How can a nanobody grip a surface where greasy side chains, charged groups and exposed backbone lie side by side? This site on bacterial ketosteroid isomerase, built mostly from strands and loops, poses that problem: burying hydrocarbon is favorable, but polar groups stripped of water need new partners.

Target sequence: MVIEPLIQQAYDAFNKRDIDAALLLMTPNVDWPNGWEGGYVHGQDEVRAYWTRQWNEIDPLVDPLSIIQQPDGRIKVLVHQTVKDKQGKLLSDGHAYHIYTIENGLIKTMEIEKGDEQ

Starting nanobody: EVQLVESGGGLVQPGGSLTLSCAASGFTVSKYTMAWYRQAPGKKRELVAGIVRNGSTEYMDSVKGRFTISRDNAKNSVYLQMNSLRAEDTAVYYCARGFLANLWEEGDFDSWGQGTLVTVSS

Predicted complex (target, then binder):
Amino acid sequence: MVIEPLIQQAYDAFNKRDIDAALLLMTPNVDWPNGWEGGYVHGQDEVRAYWTRQWNEIDPLVDPLSIIQQPDGRIKVLVHQTVKDKQGKLLSDGHAYHIYTIENGLIKTMEIEKGDEQ
Amino acid sequence: EVQLVESGGGLVQPGGSLTLSCAASGFTVSKYTMAWYRQAPGKKRELVAGIVRNGSTEYMDSVKGRFTISRDNAKNSVYLQMNSLRAEDTAVYYCARGFLANLWEEGDFDSWGQGTLVTVSS
Repeated sequence: MVIEPLIQQAYDAFNKRDIDAALLLMTPNVDWPNGWEGGYVHGQDEVRAYWTRQWNEIDPLVDPLSIIQQPDGRIKVLVHQTVKDKQGKLLSDGHAYHIYTIENGLIKTMEIEKGDEQ
Repeated sequence: EVQLVESGGGLVQPGGSLTLSCAASGFTVSKYTMAWYRQAPGKKRELVAGIVRNGSTEYMDSVKGRFTISRDNAKNSVYLQMNSLRAEDTAVYYCARGFLANLWEEGDFDSWGQGTLVTVSS
């Protein structure tokens, strides 16, 4: 299982706004949180629609700082996330955990938990 | 220009009720995460309640069942209905605007009101 390259590639694709590359790393029925509007999106078509809406209004950059496989098999990623508006004004700057499950080498689910640095 | 103006604070007896209002200008409240924070003397500012873009709400544990956050899009305002007030609810209450549904640290909010004082005392 090649976990760190998979996860790193997903963030690289997101940060480059390469929707097609990001979706290739996900299962067809992926379950993904809508961290902007609330709730979840399900399946690749909904993820594409959500990210397209998001990127029209805000400019997030998500940097993975650590990628650790948990004893239960989930992947816990500490991220630093900044969000700017389309004019470059900083709207948000913080940390979070992204918790992934993997199925057949592809991302099946993600959940966001608040990041505590201590 | 983005502005948030809180009102409705005051002195109330334990067990009483207050409604706080946050009037917003310069943006549409329904397109953002809106939150109420509070800060008691000598304490860190803490999240009380939030309402996200899709309308979902969240509350800190100690206020669940007693406080209700809501928004009125026609008046471009956010409210905090506070019932069954306790001495521990005494604080300055702040309205804040943010962009994220899942991350609600102080750094995730870009605009803050000046606050309104709530005092709960017999």

All structures and binding effects here are computed predictions, with no laboratory measurement behind them. The variants form a ranked series, each made from and compared with the best design so far, and swaps carry forward only where stated. Numbering is sequential along each chain, with no antibody scheme. Target residues are always called so; all others belong to the nanobody, whose binding loops are CDR1, CDR2 and CDR3.

## Step 1: Position 102

What does N102L do in CDR3?

Prediction: Predicted affinity holds about level. Leucine keeps the asparagine's contact with target I112 and also reaches target G35, but the added hydrocarbon brings no evident benefit.

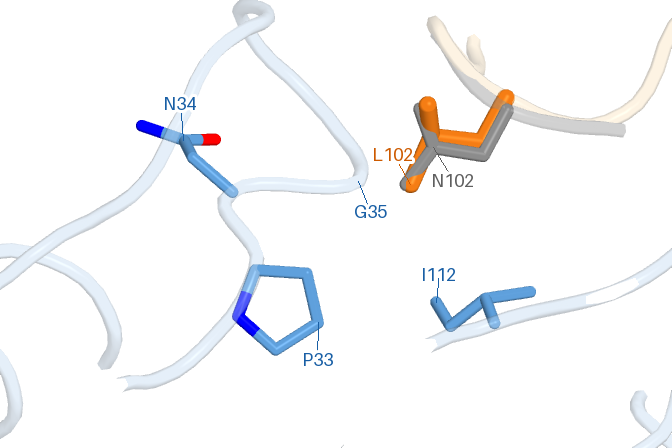
N102L near target G35 and I112, with the old side chain gray, the new one orange and target residues blue. These views use one predicted model apiece and draw its polar contacts as dashes; some don't hold up in repeat predictions, and the text doesn't count them.

## Step 2: Position 53

How does R53N, in CDR2, fare?

Prediction: It underperforms in silico. Arginine lies against target W36 and E37 and forms salt bridges with target E37 and E57. The variant cannot be placed reliably, but a short, neutral amide plausibly lacks the reach and charge for this acidic patch.

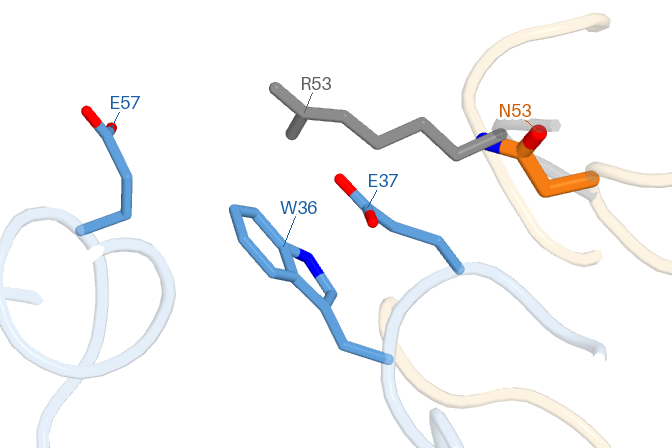
R53N beside target W36, E37 and E57.

## Step 3: Positions 99 and 100

What if F99V+L100F moves an aromatic ring one place along CDR3?

Prediction: The modelled interface improves, and both swaps carry forward. V99 retains target I58 and L91 and adds target V83, suggesting that a compact branched side chain suits this hydrophobic cluster. F100 keeps target V83 and adds target Q81 and S92. Meanwhile, A101 loses its packing against target G35, and D108 its hydrogen bond to target S92. Neither swap can be credited alone.

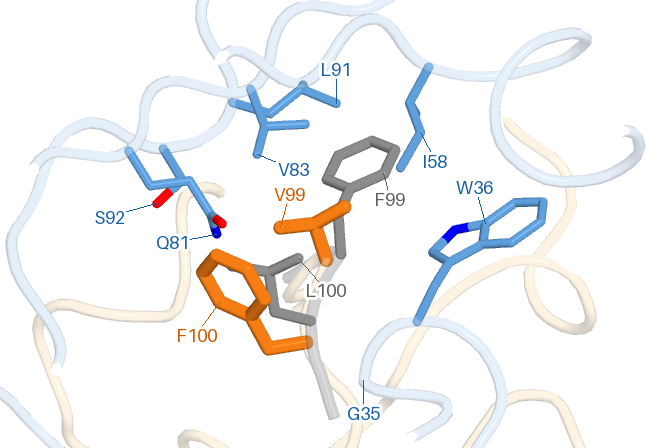
F99V+L100F among target I58, Q81, V83, L91 and S92.

## Step 4: Positions 53 and 101

What follows from R53L+A101Q?

Prediction: Predicted affinity falls. L53 still rests against target W36 and E37 but cannot form arginine's salt bridge. Q101 preserves the backbone hydrogen bond to target G35, while F100 changes partners and N54 loses its hydrogen bond to target G38. Lost charge, added bulk or both may be responsible.

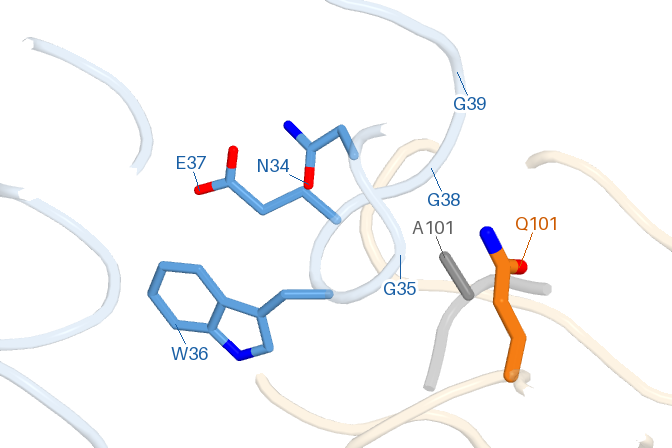
A101Q alongside target N34 through G39.

## Step 5: Positions 101 and 108

How does relocating a negative charge with A101E+D108S play out?

Prediction: The modelled interface deteriorates sharply. E101 keeps the backbone bond to target G35, but S108 gives up the aspartate's salt bridge with target K114. The nanobody shifts, and R53 loses its bridge to target E37. An acid close to that glutamate may be repelled, though the effects cannot be separated.

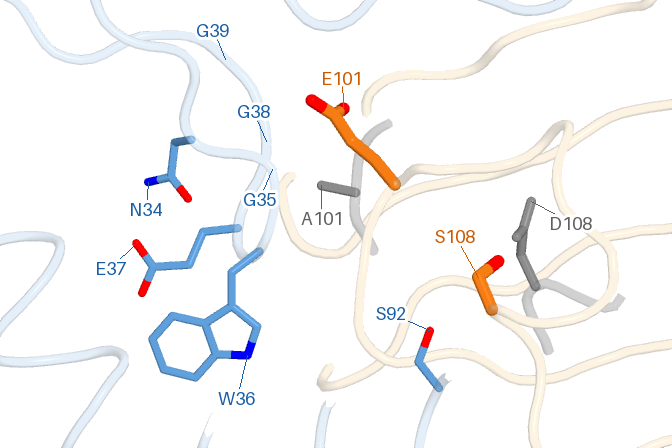
A101E+D108S with target G35, W36, E37 and S92.

## Step 6: Positions 31 and 100

What comes of K31R+F100L?

Prediction: Predicted affinity rises, and the best design so far now differs from the start by K31R+F99V. In CDR1, lysine only grazes target W36 and E57, whereas arginine, with its broad charged tip, forms a salt bridge to the latter. L100 keeps only target V83, but A101 settles against target G35, N102 meets target I112, and G107 makes a backbone hydrogen bond with target D93. The gain could reflect the new bridge, a better seated CDR3 or both.

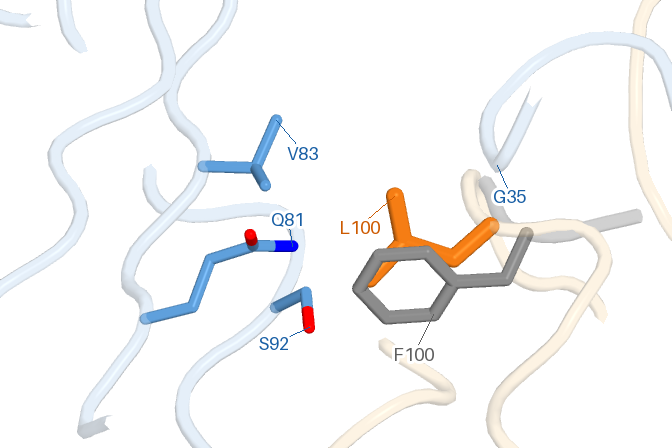
F100L near target Q81, V83 and S92.

## Step 7: Positions 53 and 107

Where does R53L+G107K rank?

Prediction: This pair underperforms in silico. Leucine maintains contact with target W36 and E37 but forfeits the salt bridge to target E57. K107 loses glycine's backbone bond to target D93 and only brushes target H95. The links from D108 to target S92 and from D110 to target K89 also disappear, so both loops lose polar partners.

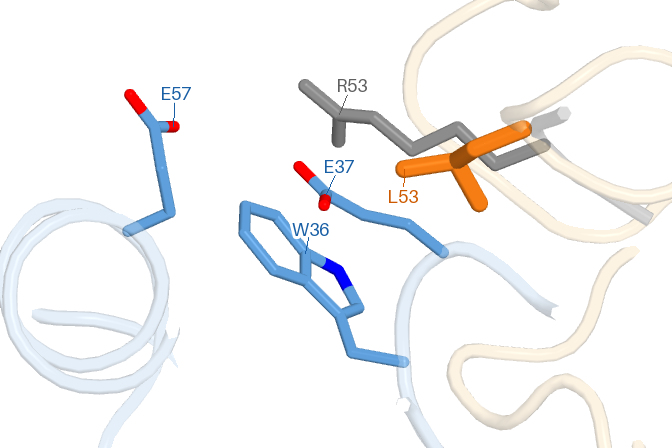
R53L facing target W36, E37 and E57.

## Step 8: Positions 100 and 105

What is the effect of L100I+E105N?

Prediction: The design performs about the same in silico. Isoleucine only skims target V83, where leucine sits snugly, and N105 drops the glutamate's contact with target K114. N102 and L103 also lose packing. The contacts do not explain why these losses cost so little.

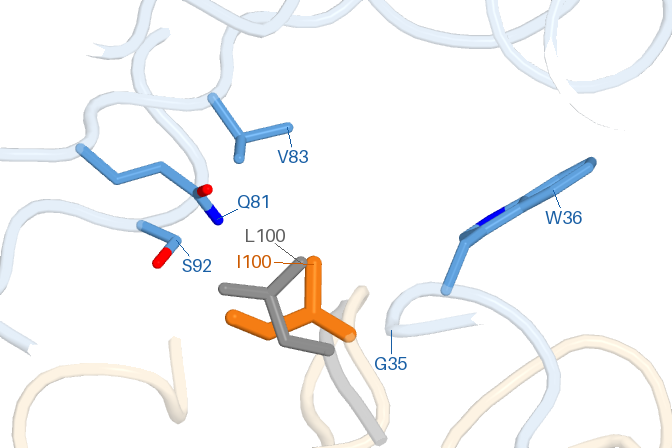
L100I amid target G35, W36, Q81, V83 and S92.

## Step 9: Positions 53 and 101

What happens when R53E+A101D introduces two acids?

Prediction: Predicted affinity falls steeply. No dependable binding arrangement emerges to replace the one with R53 bridging to target E57 and A101 against target G35 and W36. Both new carboxylates would face an already acidic region, making repulsion a reasonable inference.

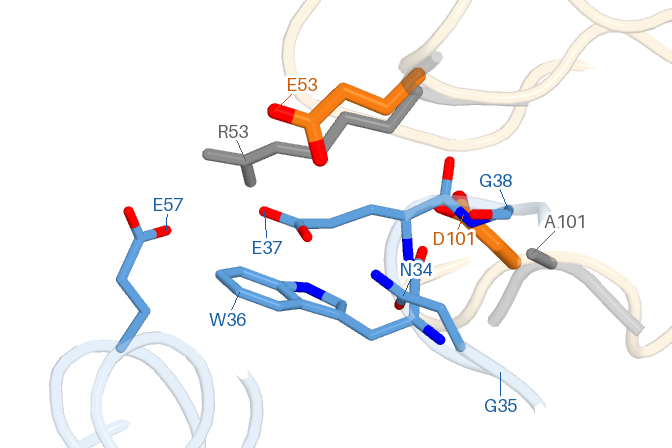
R53E+A101D laid onto the earlier design's pose, near target G35, W36, E37 and E57.

## Step 10: Positions 99 and 110

How does the design respond to V99F+D110N?

Prediction: It underperforms by a wide margin in silico. Valine touches target I58, V83 and L91, but the larger phenylalanine reaches only the last of these. N110 stays against target L91 while losing the aspartate's salt bridge to target K89. Poorer fit and lost charge may both contribute.

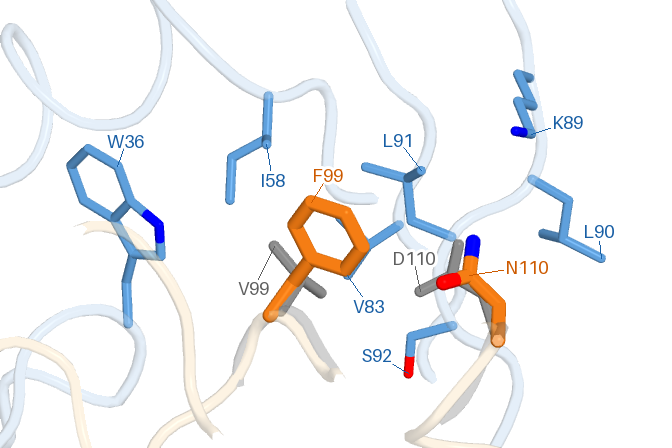
V99F+D110N with target I58, V83, K89 and L91.

## Step 11: Position 54

What does N54Y change in CDR2?

Prediction: The modelled interface deteriorates. Tyrosine retains the backbone bond to target E37 but loses asparagine's packing and hydrogen bond with target G38, and A101 packs less closely with target G35. A small amide appears better shaped for this exposed backbone than a large ring.

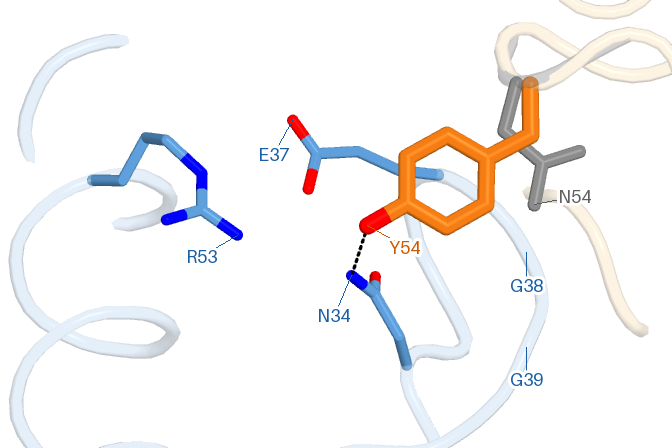
N54Y near the target's N34, E37, G38, G39 and R53.

## Step 12: Positions 99 and 107

What about V99F+G107S?

Prediction: There is a large fall in predicted affinity. Phenylalanine again misses target I58 and V83, and S107 loses the backbone bond to target D93. D110 also leaves target L91. Glycine may allow a backbone shape that serine and lysine resist, although neither replacement is tested alone.

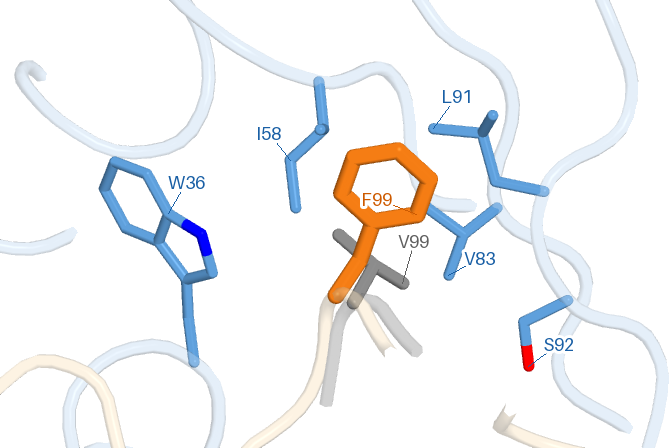
V99F beside target I58, V83 and L91.

## Step 13: Positions 103 and 107

How does L103G+G107S compare?

Prediction: The modelled interface deteriorates severely, and the nanobody's placement becomes uncertain. L103G removes the side chain that lies against target A96 and I112, while G107S alters the residue bonded to target D93. Lost hydrophobic burial and changed loop flexibility are both plausible causes.

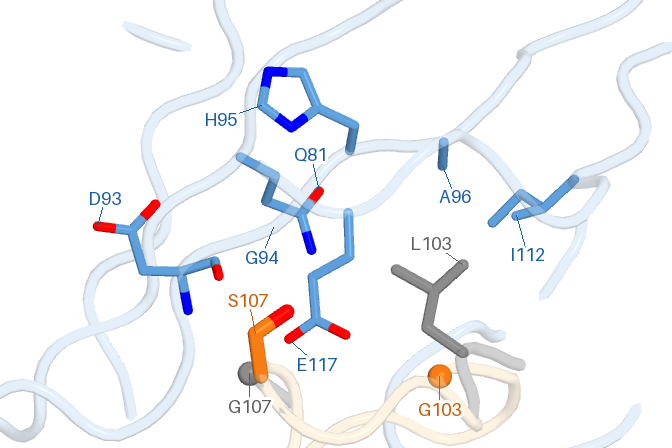
L103G+G107S laid onto the earlier design's pose, near target D93, A96 and I112.

## Step 14: Positions 31 and 101

What results from R31K+A101P?

Prediction: The variant heavily underperforms in silico, with no trustworthy docked geometry. Proline restricts the backbone and lacks an amide hydrogen, which could disrupt the bond alanine makes to target G35. R31K also removes the arginine that bridges to target E57, so the blame may be shared.

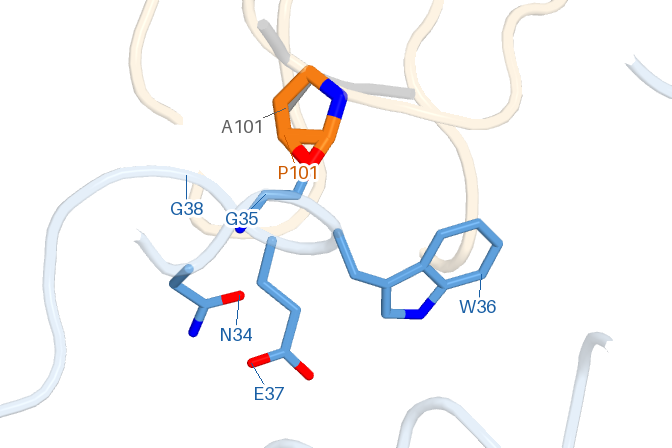
A101P next to target G35, W36 and E37.

## Step 15: Position 101

What does A101F do on its own?

Prediction: Predicted affinity falls a long way. Alanine tucks against target G35 and W36 while bonding backbone to backbone. The phenylalanine variant has no reliable placement, suggesting that so close an approach leaves too little room for a ring.

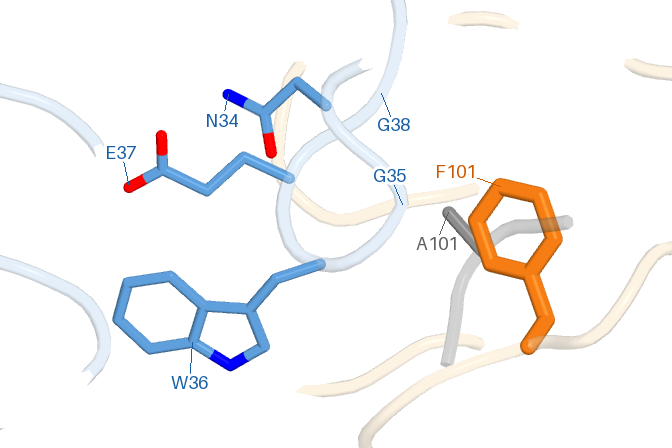
A101F alongside target N34 through G38.

## Step 16: Positions 100 and 106

How does L100Y+E106H turn out?

Prediction: The modelled interface deteriorates greatly, leaving the new contacts uncertain. Beforehand, L100 touches target V83 and E106 has no steady partner. Tyrosine's hydroxyl might be awkward to bury, since phenylalanine is accommodated here in step 3, but E106H could also affect the loop's charge or shape.

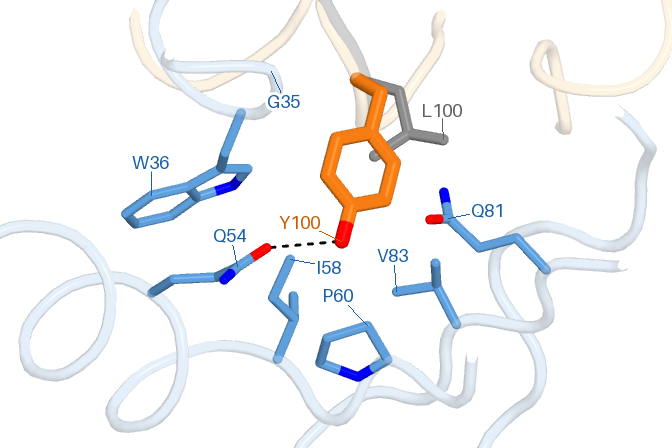
L100Y among target W36, Q54, I58, Q81 and V83.

## Step 17: Position 103

What does L103Y do?

Prediction: It outperforms the best design so far in silico and carries forward. Tyrosine preserves leucine's contacts with target A96 and I112, lies against target Q81, and hydrogen bonds to target Q81 and H98. A ring with a polar tip seems to suit this mixed pocket. E105 also gains a hydrogen bond to the backbone of target H95, though D110 loses its salt bridge to target K89.

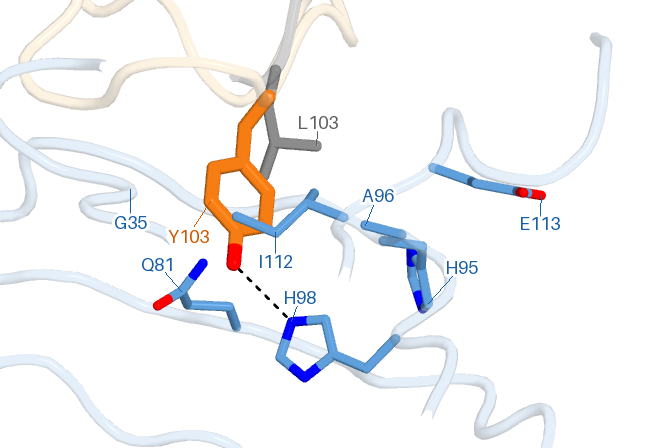
L103Y with target Q81, A96, H98 and I112.

## Step 18: Position 100

What happens with L100K?

Prediction: Predicted affinity falls sharply. Lysine keeps target V83 and finds a hydrogen bond to target Q54, but gives up leucine's contact with target Q81. R53 loses its bridge to target E57, and V99 parts from target I58. The new bond probably cannot repay the cost of placing a charge in greasy surroundings.

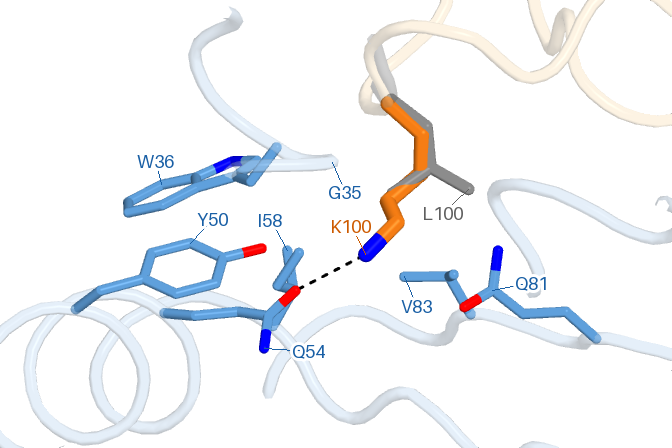
L100K near target Q54, I58, Q81 and V83.

## Step 19: Positions 99 and 100

How does V99Y+L100G fare?

Prediction: In silico, it underperforms substantially. Y99 keeps target I58 and L91 but trades target V83 for target W36, while glycine has no side chain to replace leucine against target Q81 and V83. Neither position now covers target V83, which may explain the loss.

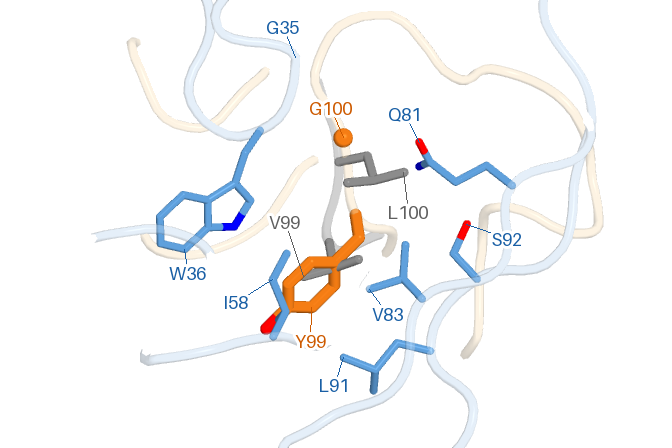
V99Y+L100G amid target W36, I58, Q81, V83 and L91.

## What does this target want from a binder?

The best design overall carries K31R+F99V+L103Y. It far outperforms the start in silico, and its interface is modelled with confidence.

Final nanobody: EVQLVESGGGLVQPGGSLTLSCAASGFTVSRYTMAWYRQAPGKKRELVAGIVRNGSTEYMDSVKGRFTISRDNAKNSVYLQMNSLRAEDTAVYYCARGVLANYWEEGDFDSWGQGTLVTVSS

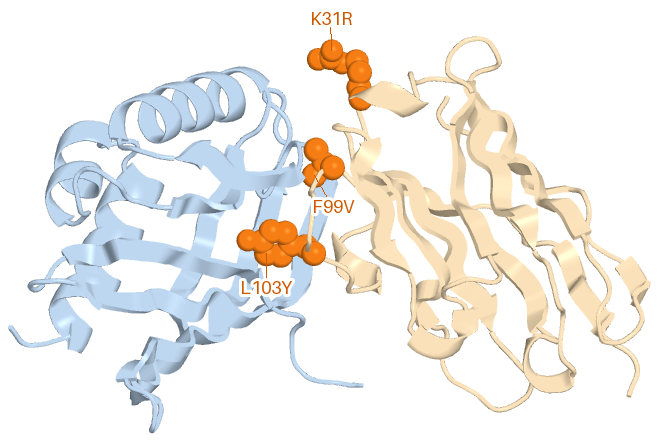
The whole final complex, with the target pale blue, the binder pale orange and side chains that differ from the start as orange spheres.

The predictions favor a CDR3 with moderately sized hydrophobic side chains at its center: valine at 99 against target I58, V83 and L91, and leucine at 100, where isoleucine also appears tolerated. At 103 they favor tyrosine, which both packs and hydrogen bonds to target Q81 and H98.

Around that center, they favor small residues where the backbones meet: N54 at target E37 and G38, A101 at target G35, and G107 at target D93. Arginines at 31 and 53 complement target E57. Single swaps support the choices at 53, 54, 101 and 103, whereas those at 31, 99 and 107 rest on paired swaps and their contacts.

The predictions argue against acids facing target E37 and E57, bulky rings at 54 or 101, and lysine at 100. Less directly, they disfavor aromatics at 99, proline at 101, glycine at 100 or 103, and replacing glycine at 107.